# Reshaping a minibinder against a DUF1653 protein

The starting design is an 80-residue minibinder that lays its first helix and its second strand against a DUF1653 domain-containing protein from a Candidatus Sungbacteria bacterium.

Target sequence: MDKIKPGVYRHYKGREYDVYGEVTSSSNRDAASTFIIIYRPRYGDKKLTSRPKDEFLEKILVDDATVPRFIFVREFDDPCLISLAKFFTS

Starting design: EEEEEEAESLVLKNLREIMYAVARVLYVETGDEELYEKALEYIDTKPDSELKALMTYNKDDDDNYYTFDLDLFLEILKAA

Along the binder's helix, Leu10, Asn14 and Glu17 meet the target's loops around Ser25 and Thr34. Binder Ile18, Ala21, Val22, Val25 and Val28 cover a hydrophobic surface that includes target Ile38, Leu48, Leu84 and Phe88, and binder Glu29 forms a salt bridge with target Arg40. On the strand, binder Tyr66 and Phe68 pair backbone to backbone with target Ser50 and Leu48, while binder Asp63 makes salt bridges with target Arg51 and Arg69.

All structures and outcomes here are computer predictions, not measurements. Each variant is built on the reference, the best design so far, and compared with it. Replacements always refer to binder residues.

## The helix face and its polar rim

The first variant combines Glu17Tyr, Ile18His, Tyr36His and Asp63Ile, and is expected to reduce affinity. Tyr17 shifts from target Val23 toward Ser26, and His18 gives up target Ile36 and Ile38 for a hydrogen bond to Ser50. Ile63 cannot make the aspartate's salt bridges, and position 36 stays out of contact. Losing both hydrophobic and charged contacts probably outweighs the new hydrogen bonds.

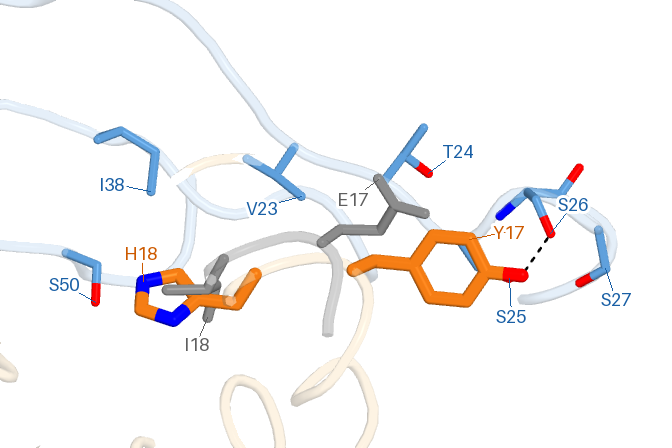
Glu17Tyr and Ile18His near target Val23, Ser26, Ile38 and Ser50, with old side chains in gray, new ones in orange and target residues in blue. These views use one predicted model apiece and draw its polar contacts as dashes; only those that persist from model to model count as bonds in the text.

With Lys13Met, Glu17Lys, Asp62Glu and Leu70Ile, the modelled interface deteriorates sharply. Lys17 hydrogen-bonds to the backbone of target Thr24 but leaves Val23 and Ser25. Positions 13 and 70 remain marginal, and Glu62 keeps the backbone hydrogen bond to target Arg69. The charge reversal at 17 may contribute, but the contacts hardly explain so large a drop.

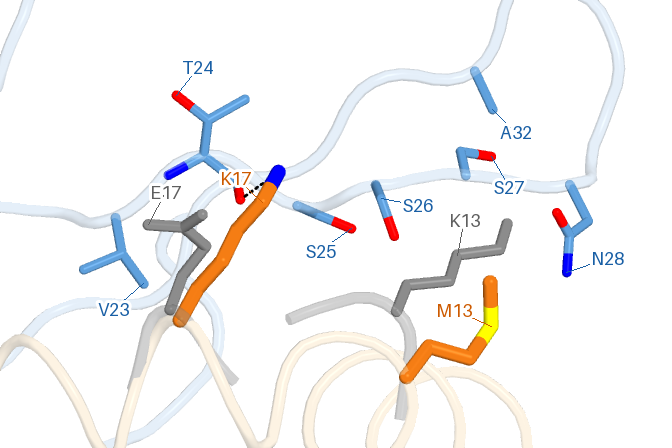
Glu17Lys and Lys13Met beside the target stretch from Val23 to Asn28.

Pairing Arg24Phe with Thr67Val is expected to reduce affinity. Phe24 keeps the arginine's contact with target Phe87 and adds Leu84, while Val67 still rests against target Lys47. These contacts offer no clear cause, and show that extra hydrophobic contact need not yield a better design.

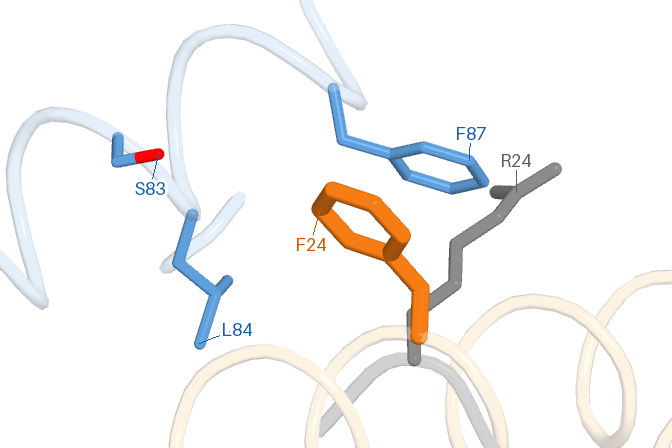
Arg24Phe beside target Ser83, Leu84 and Phe87.

Glu6Arg with Asp62Glu leaves predicted affinity about the same. Position 6, previously out of contact, gains salt bridges to target Asp54 and Glu55, though exposed ion pairs on a flexible end often add little. Position 62 still bonds to target Arg69 through its backbone, which a longer side chain can do equally well. The starting design remains the reference.

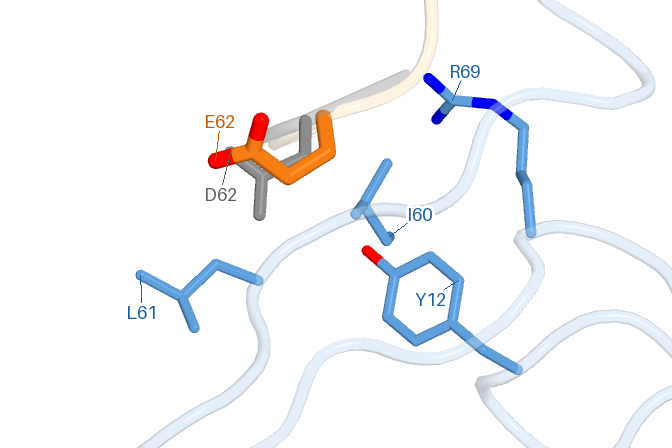
Asp62Glu near target Tyr12, Ile60, Leu61 and Arg69.

The modelled interface deteriorates under Glu17His and Asn64Tyr. His17 stays against target Val23 and Ser25 and hydrogen-bonds to the Thr24 backbone. Tyr64, like the asparagine, only grazes target Arg51 and Glu55. So little changes that the cause is unclear.

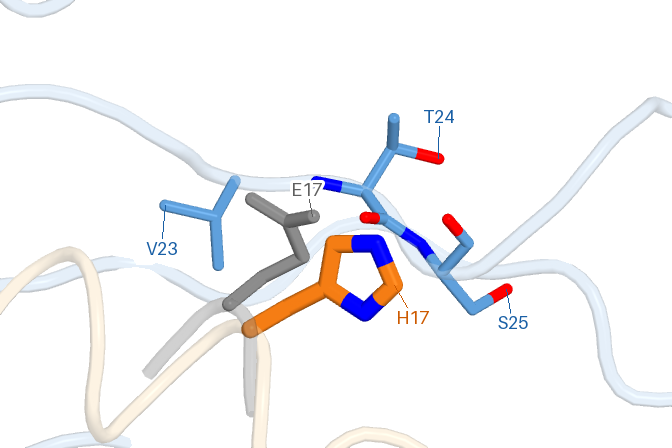
Glu17His beside target Val23, Thr24 and Ser25.

Glu17Asp together with Ala21Gly is expected to reduce affinity. The shorter Asp17 loses target Val23 and bonds to the Ser26 backbone. Without its methyl group, position 21 leaves target Ile38 and scarcely reaches Phe88, and binder Ile18 also loses Ile38. Glycine plausibly leaves a gap while making the helix less stable.

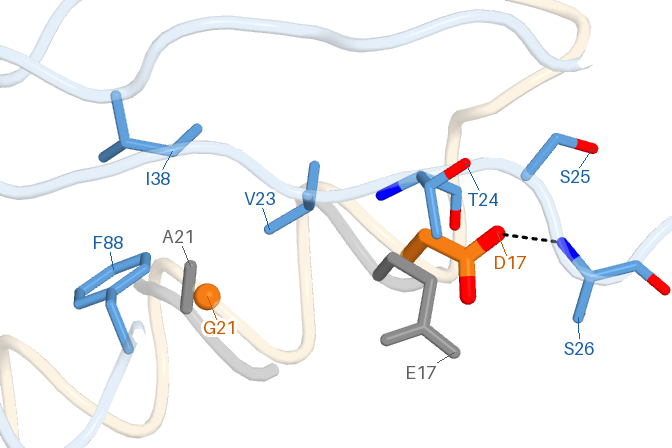
Glu17Asp and Ala21Gly with target Val23, Ser26, Ile38 and Phe88.

When Ala21Gly comes with Leu70Arg, the modelled interface deteriorates severely. Gly21 again loses its hydrophobic contacts. Leu70 only skirted target Arg40, but Arg70 puts a positive charge close to it, and repulsion may compound the missing methyl group.

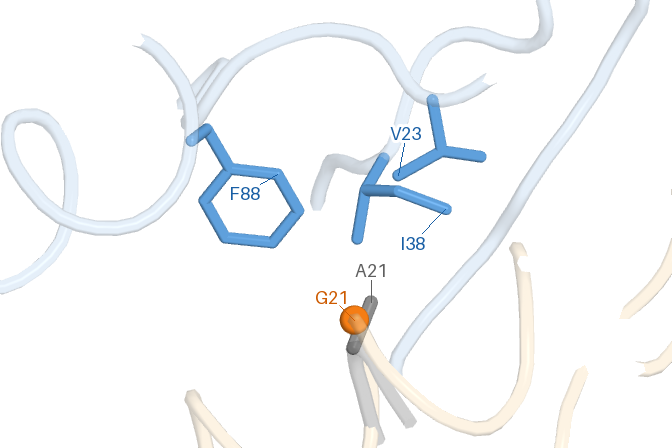
Ala21Gly facing target Val23, Ile38 and Phe88.

Glu17Gln, Asp60Glu, Asn64Arg and Leu70Ile together are expected to reduce affinity. Arg64 gains a salt bridge to target Glu55, Ile70 reaches target Leu48, and position 60 stays away from the target. Gln17 holds Val23 but lets go of Thr24 and Ser25, a loss that the gains may fail to offset.

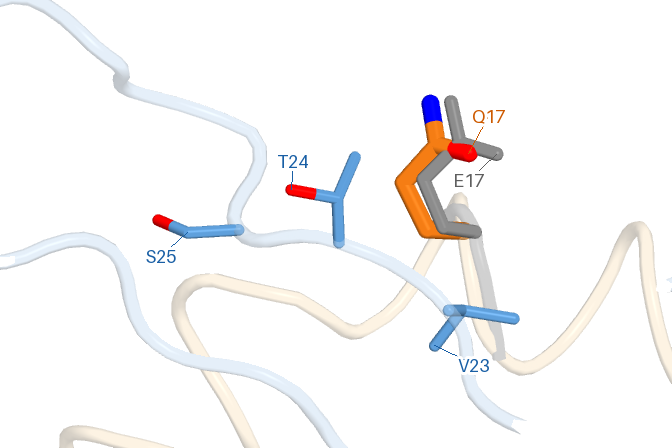
Glu17Gln next to target Val23, Thr24 and Ser25.

Combining Glu17Gln with Tyr36Leu, Asp60Gly and Tyr66Trp also lowers predicted affinity. Here Gln17 retains only a faint contact with target Val23, while Trp66 preserves the backbone pairing with target Ser50. Positions 36 and 60 make no lasting contact, so any effect from them is probably on the binder's own fold.

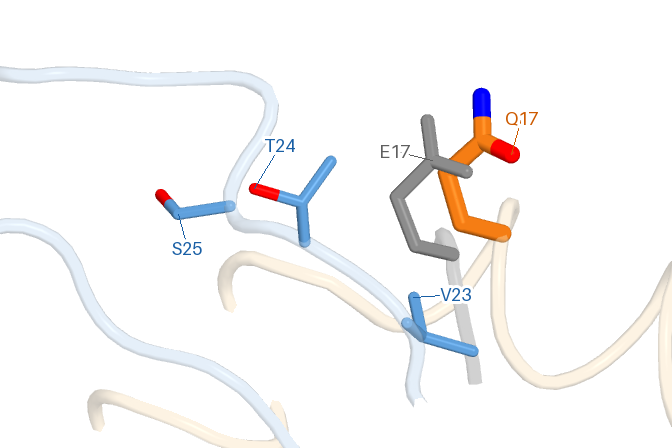
Glu17Gln and the target segment from Val23 to Ser25.

For Arg24Leu with Asp62Glu, the modelled interface is essentially unchanged. Leucine lies against target Phe87 as arginine did, suggesting that this contact needs aliphatic carbons more than charge. Glu62 again keeps its backbone bond to target Arg69. Neither replacement is carried forward.

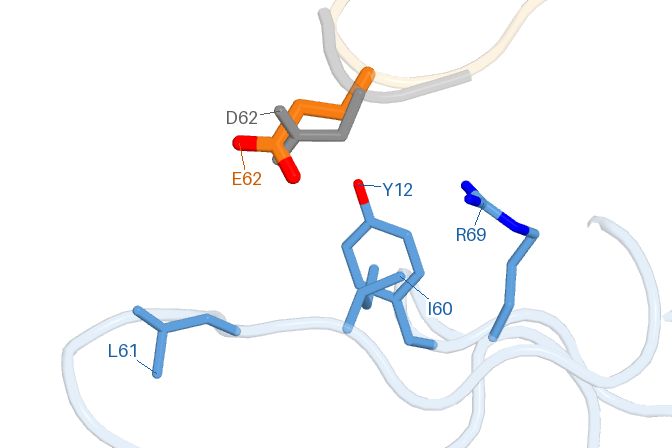
Asp62Glu with target Tyr12 and Arg69 among its neighbours.

## The strand edge and the start of the helix

The variant with Lys13Tyr, Met55Phe, Asp62Glu and Tyr66Asp is expected to reduce affinity. Positions 13 and 55 lose their slight contacts with target Ser25 and Ser50, respectively, and Glu62 drifts from target Arg69. Asp66 still pairs with Ser50, but aspartate is a poor strand former. Binder Leu10, Ile18 and Val25 also lose contacts, suggesting that the helix sits less snugly.

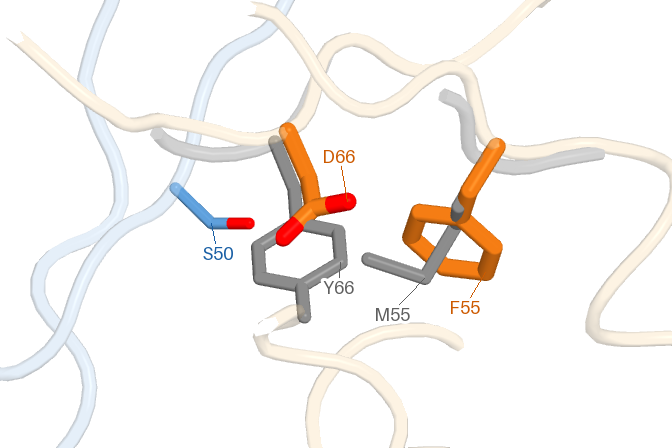
Tyr66Asp and Met55Phe near target Ser50.

With Glu6Arg and Leu10Pro, the modelled interface improves. Arg6 makes no lasting contact this time, while Pro10 keeps target Thr34 and adds Pro52. Binder Val11 now settles against target Ile36 and Arg51, and binder Asn14 gains a hydrogen bond to the Thr34 backbone. Proline suits the first turn of a helix and may help seat it, although it is not tested alone. This variant, with both replacements, becomes the reference.

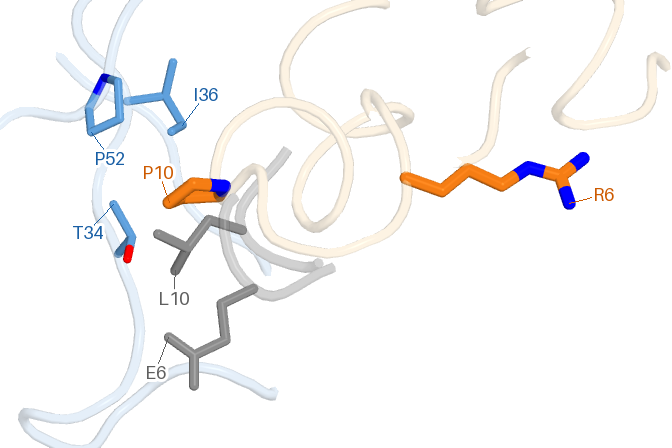
Leu10Pro and Glu6Arg with target Thr34, Ile36 and Pro52.

Val11Ala, Glu29Phe, Asp62Asn and Asn64Asp are expected to reduce affinity drastically. No reliable binding arrangement emerges, so only the old contacts can guide an explanation. Val11 lay against target Ile36, Arg51 and Pro52, Glu29 paired with target Arg40, and Asp62 bonded to target Tyr12 and Arg69. Asp64 would also bring a negative charge near target Glu55. Any of these changes could contribute.

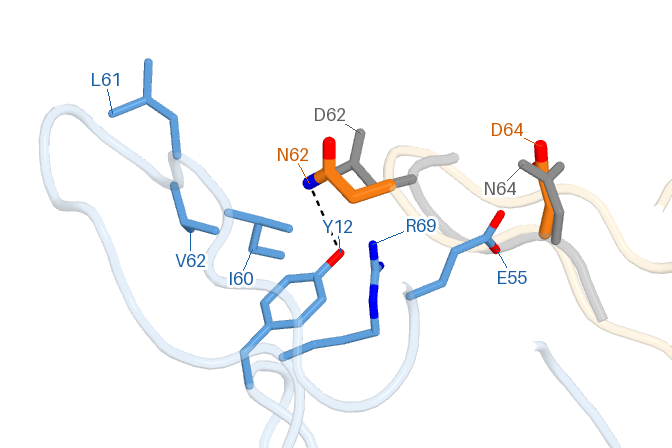
Asp62Asn and Asn64Asp with target Tyr12, Glu55 and Arg69.

Glu17Pro plus Asp62Glu has little effect on predicted affinity. Proline usually disturbs a helix, yet its ring preserves the glutamate's contacts with target Val23, Thr24 and Ser25. Glu62 keeps the backbone bond to target Arg69 but loses the hydrogen bond to Tyr12, and binder Asn14 loses its bond to target Thr34. The reference stays as it is.

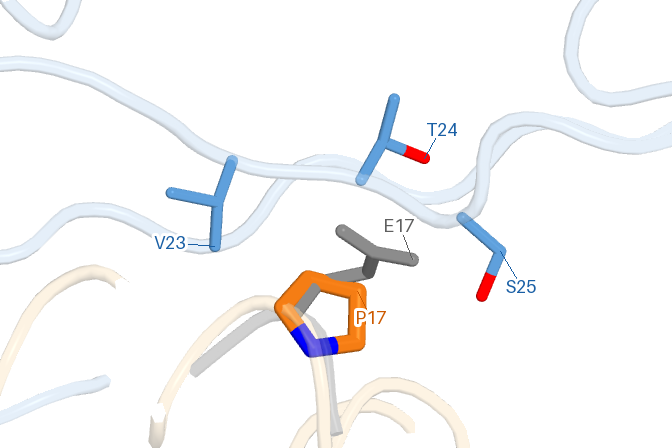
Glu17Pro against target Val23, Thr24 and Ser25.

Ala7Ser, Glu17Pro, Asp62Glu and Phe68Tyr together are expected to enhance affinity. Tyr68 keeps the backbone pairing with target Leu48, lies along Leu48, Thr49 and Ser50, and adds a hydrogen bond to Ser50. Binder Thr67 and Leu70 gain contacts with the same stretch. Pro17 holds the glutamate's contacts, Glu62 loosens from target Arg69, and Ser7 stays out of contact. Because the replacements at 17 and 62 were neutral as a pair, Tyr68 is the likeliest source of the gain, though Ser7 cannot be excluded. All four enter the new reference.

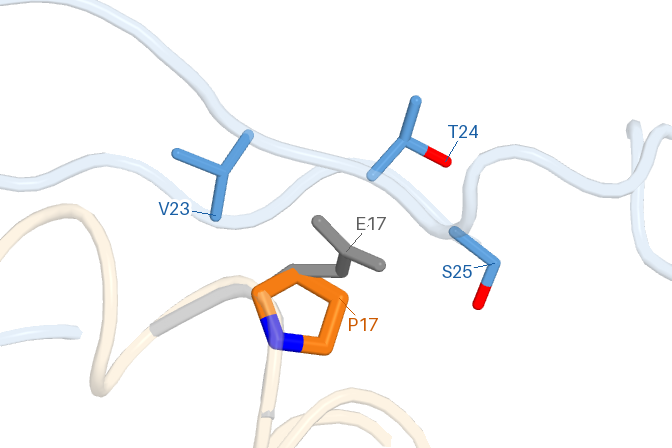
Glu17Pro alongside the target segment from Val23 to Ser25.

## The hydrophobic centre and its neighbours

Introducing Val11Pro and Val22Thr makes the modelled interface deteriorate. Pro11 keeps target Ile36 and Pro52 but loses Arg51. Thr22 still meets target Leu48, now with a hydroxyl in place of a methyl group. Both a thinner contact at 11 and a polar group beside the leucine are plausible costs.

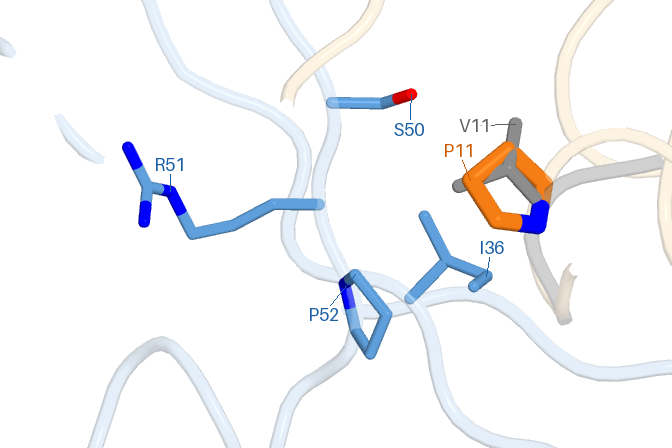
Val11Pro among target Ile36, Ser50, Arg51 and Pro52.

Ala21Val with Val25Met is expected to reduce affinity greatly. Val21 keeps target Phe88 but trades Ile38 for Val23 and Phe87, while Met25 retains target Tyr20, Leu48 and Leu84. Nearby, binder Pro17 loses target Val23 and Thr24, and binder Val22 loses Leu48. The larger side chains appear to push the helix out of place.

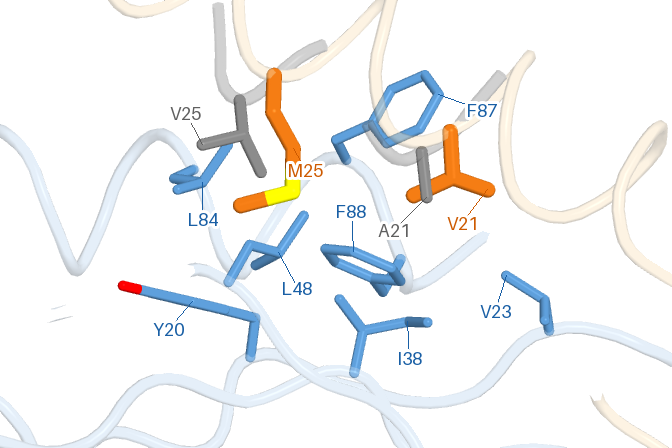
Val25Met and Ala21Val amid target Tyr20, Ile38, Leu48, Leu84, Phe87 and Phe88.

Under Ala21Val, Val28Leu, Asp63Asn and Tyr68Phe, the modelled interface deteriorates markedly. Val21 keeps target Ile38 and Phe88 and adds Phe87, and Leu28 still meets target Leu84. Neutral Asn63 loses the salt bridges to target Arg51 and Arg69 and lies against Glu55. Phe68 keeps its strand contacts but lacks the hydroxyl that bonded to target Ser50. Lost polar interactions and crowding at 21 may all contribute.

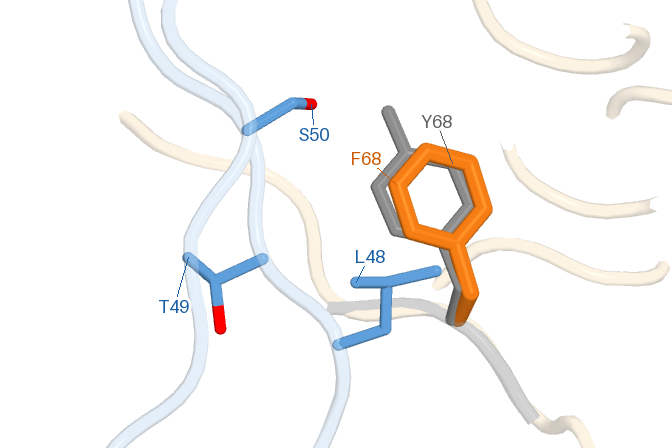
Tyr68Phe beside target Leu48, Thr49 and Ser50.

## What this target asks of a binder

The best design carries Glu6Arg, Ala7Ser, Leu10Pro, Glu17Pro, Asp62Glu and Phe68Tyr. Its interface is modelled with confidence, and its predicted affinity is far better than that of the starting design.

Final design: EEEEERSESPVLKNLRPIMYAVARVLYVETGDEELYEKALEYIDTKPDSELKALMTYNKDDEDNYYTYDLDLFLEILKAA

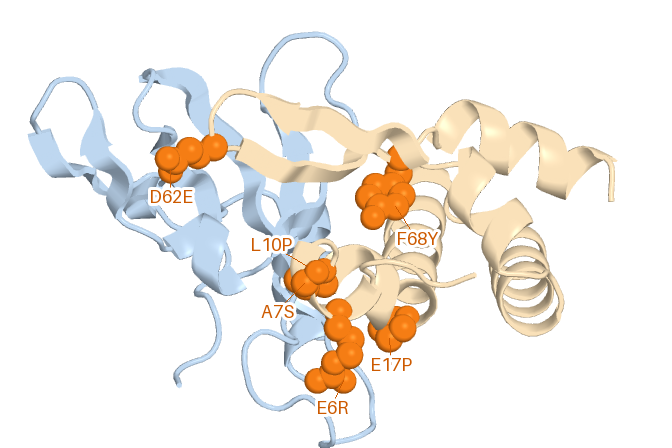
The final complex, with the target in pale blue, the binder in pale orange and the side chains that differ from the start as orange spheres.

The predictions favor a helix with closely fitting hydrophobic side chains. Binder Pro10 and Val11 sit by target Pro52, Ile18 covers target Ile36 and Ile38, and Val22 and Val25 meet target Leu48. Alanine appears to be the best size at 21, since every variant with glycine or valine there fares worse, always alongside other replacements. Binder Asn14 supplies hydrogen bonds to the target's loops. At 17, glutamate and proline both lie along target Val23, Thr24 and Ser25, and at 24, arginine or leucine serves against target Phe87.

On the strand, the predictions favor backbone pairing through binder positions 66 and 68, with a tyrosine at 68 that can hydrogen-bond to target Ser50. They also favor acidic side chains at 29, facing target Arg40, and at 63, facing target Arg51 and Arg69. Although the replacements are only tested in groups, the pattern argues against removing those acids, placing a positive charge at 70, putting polar groups at 18 or 22, or adding bulk to the centre of the helix face.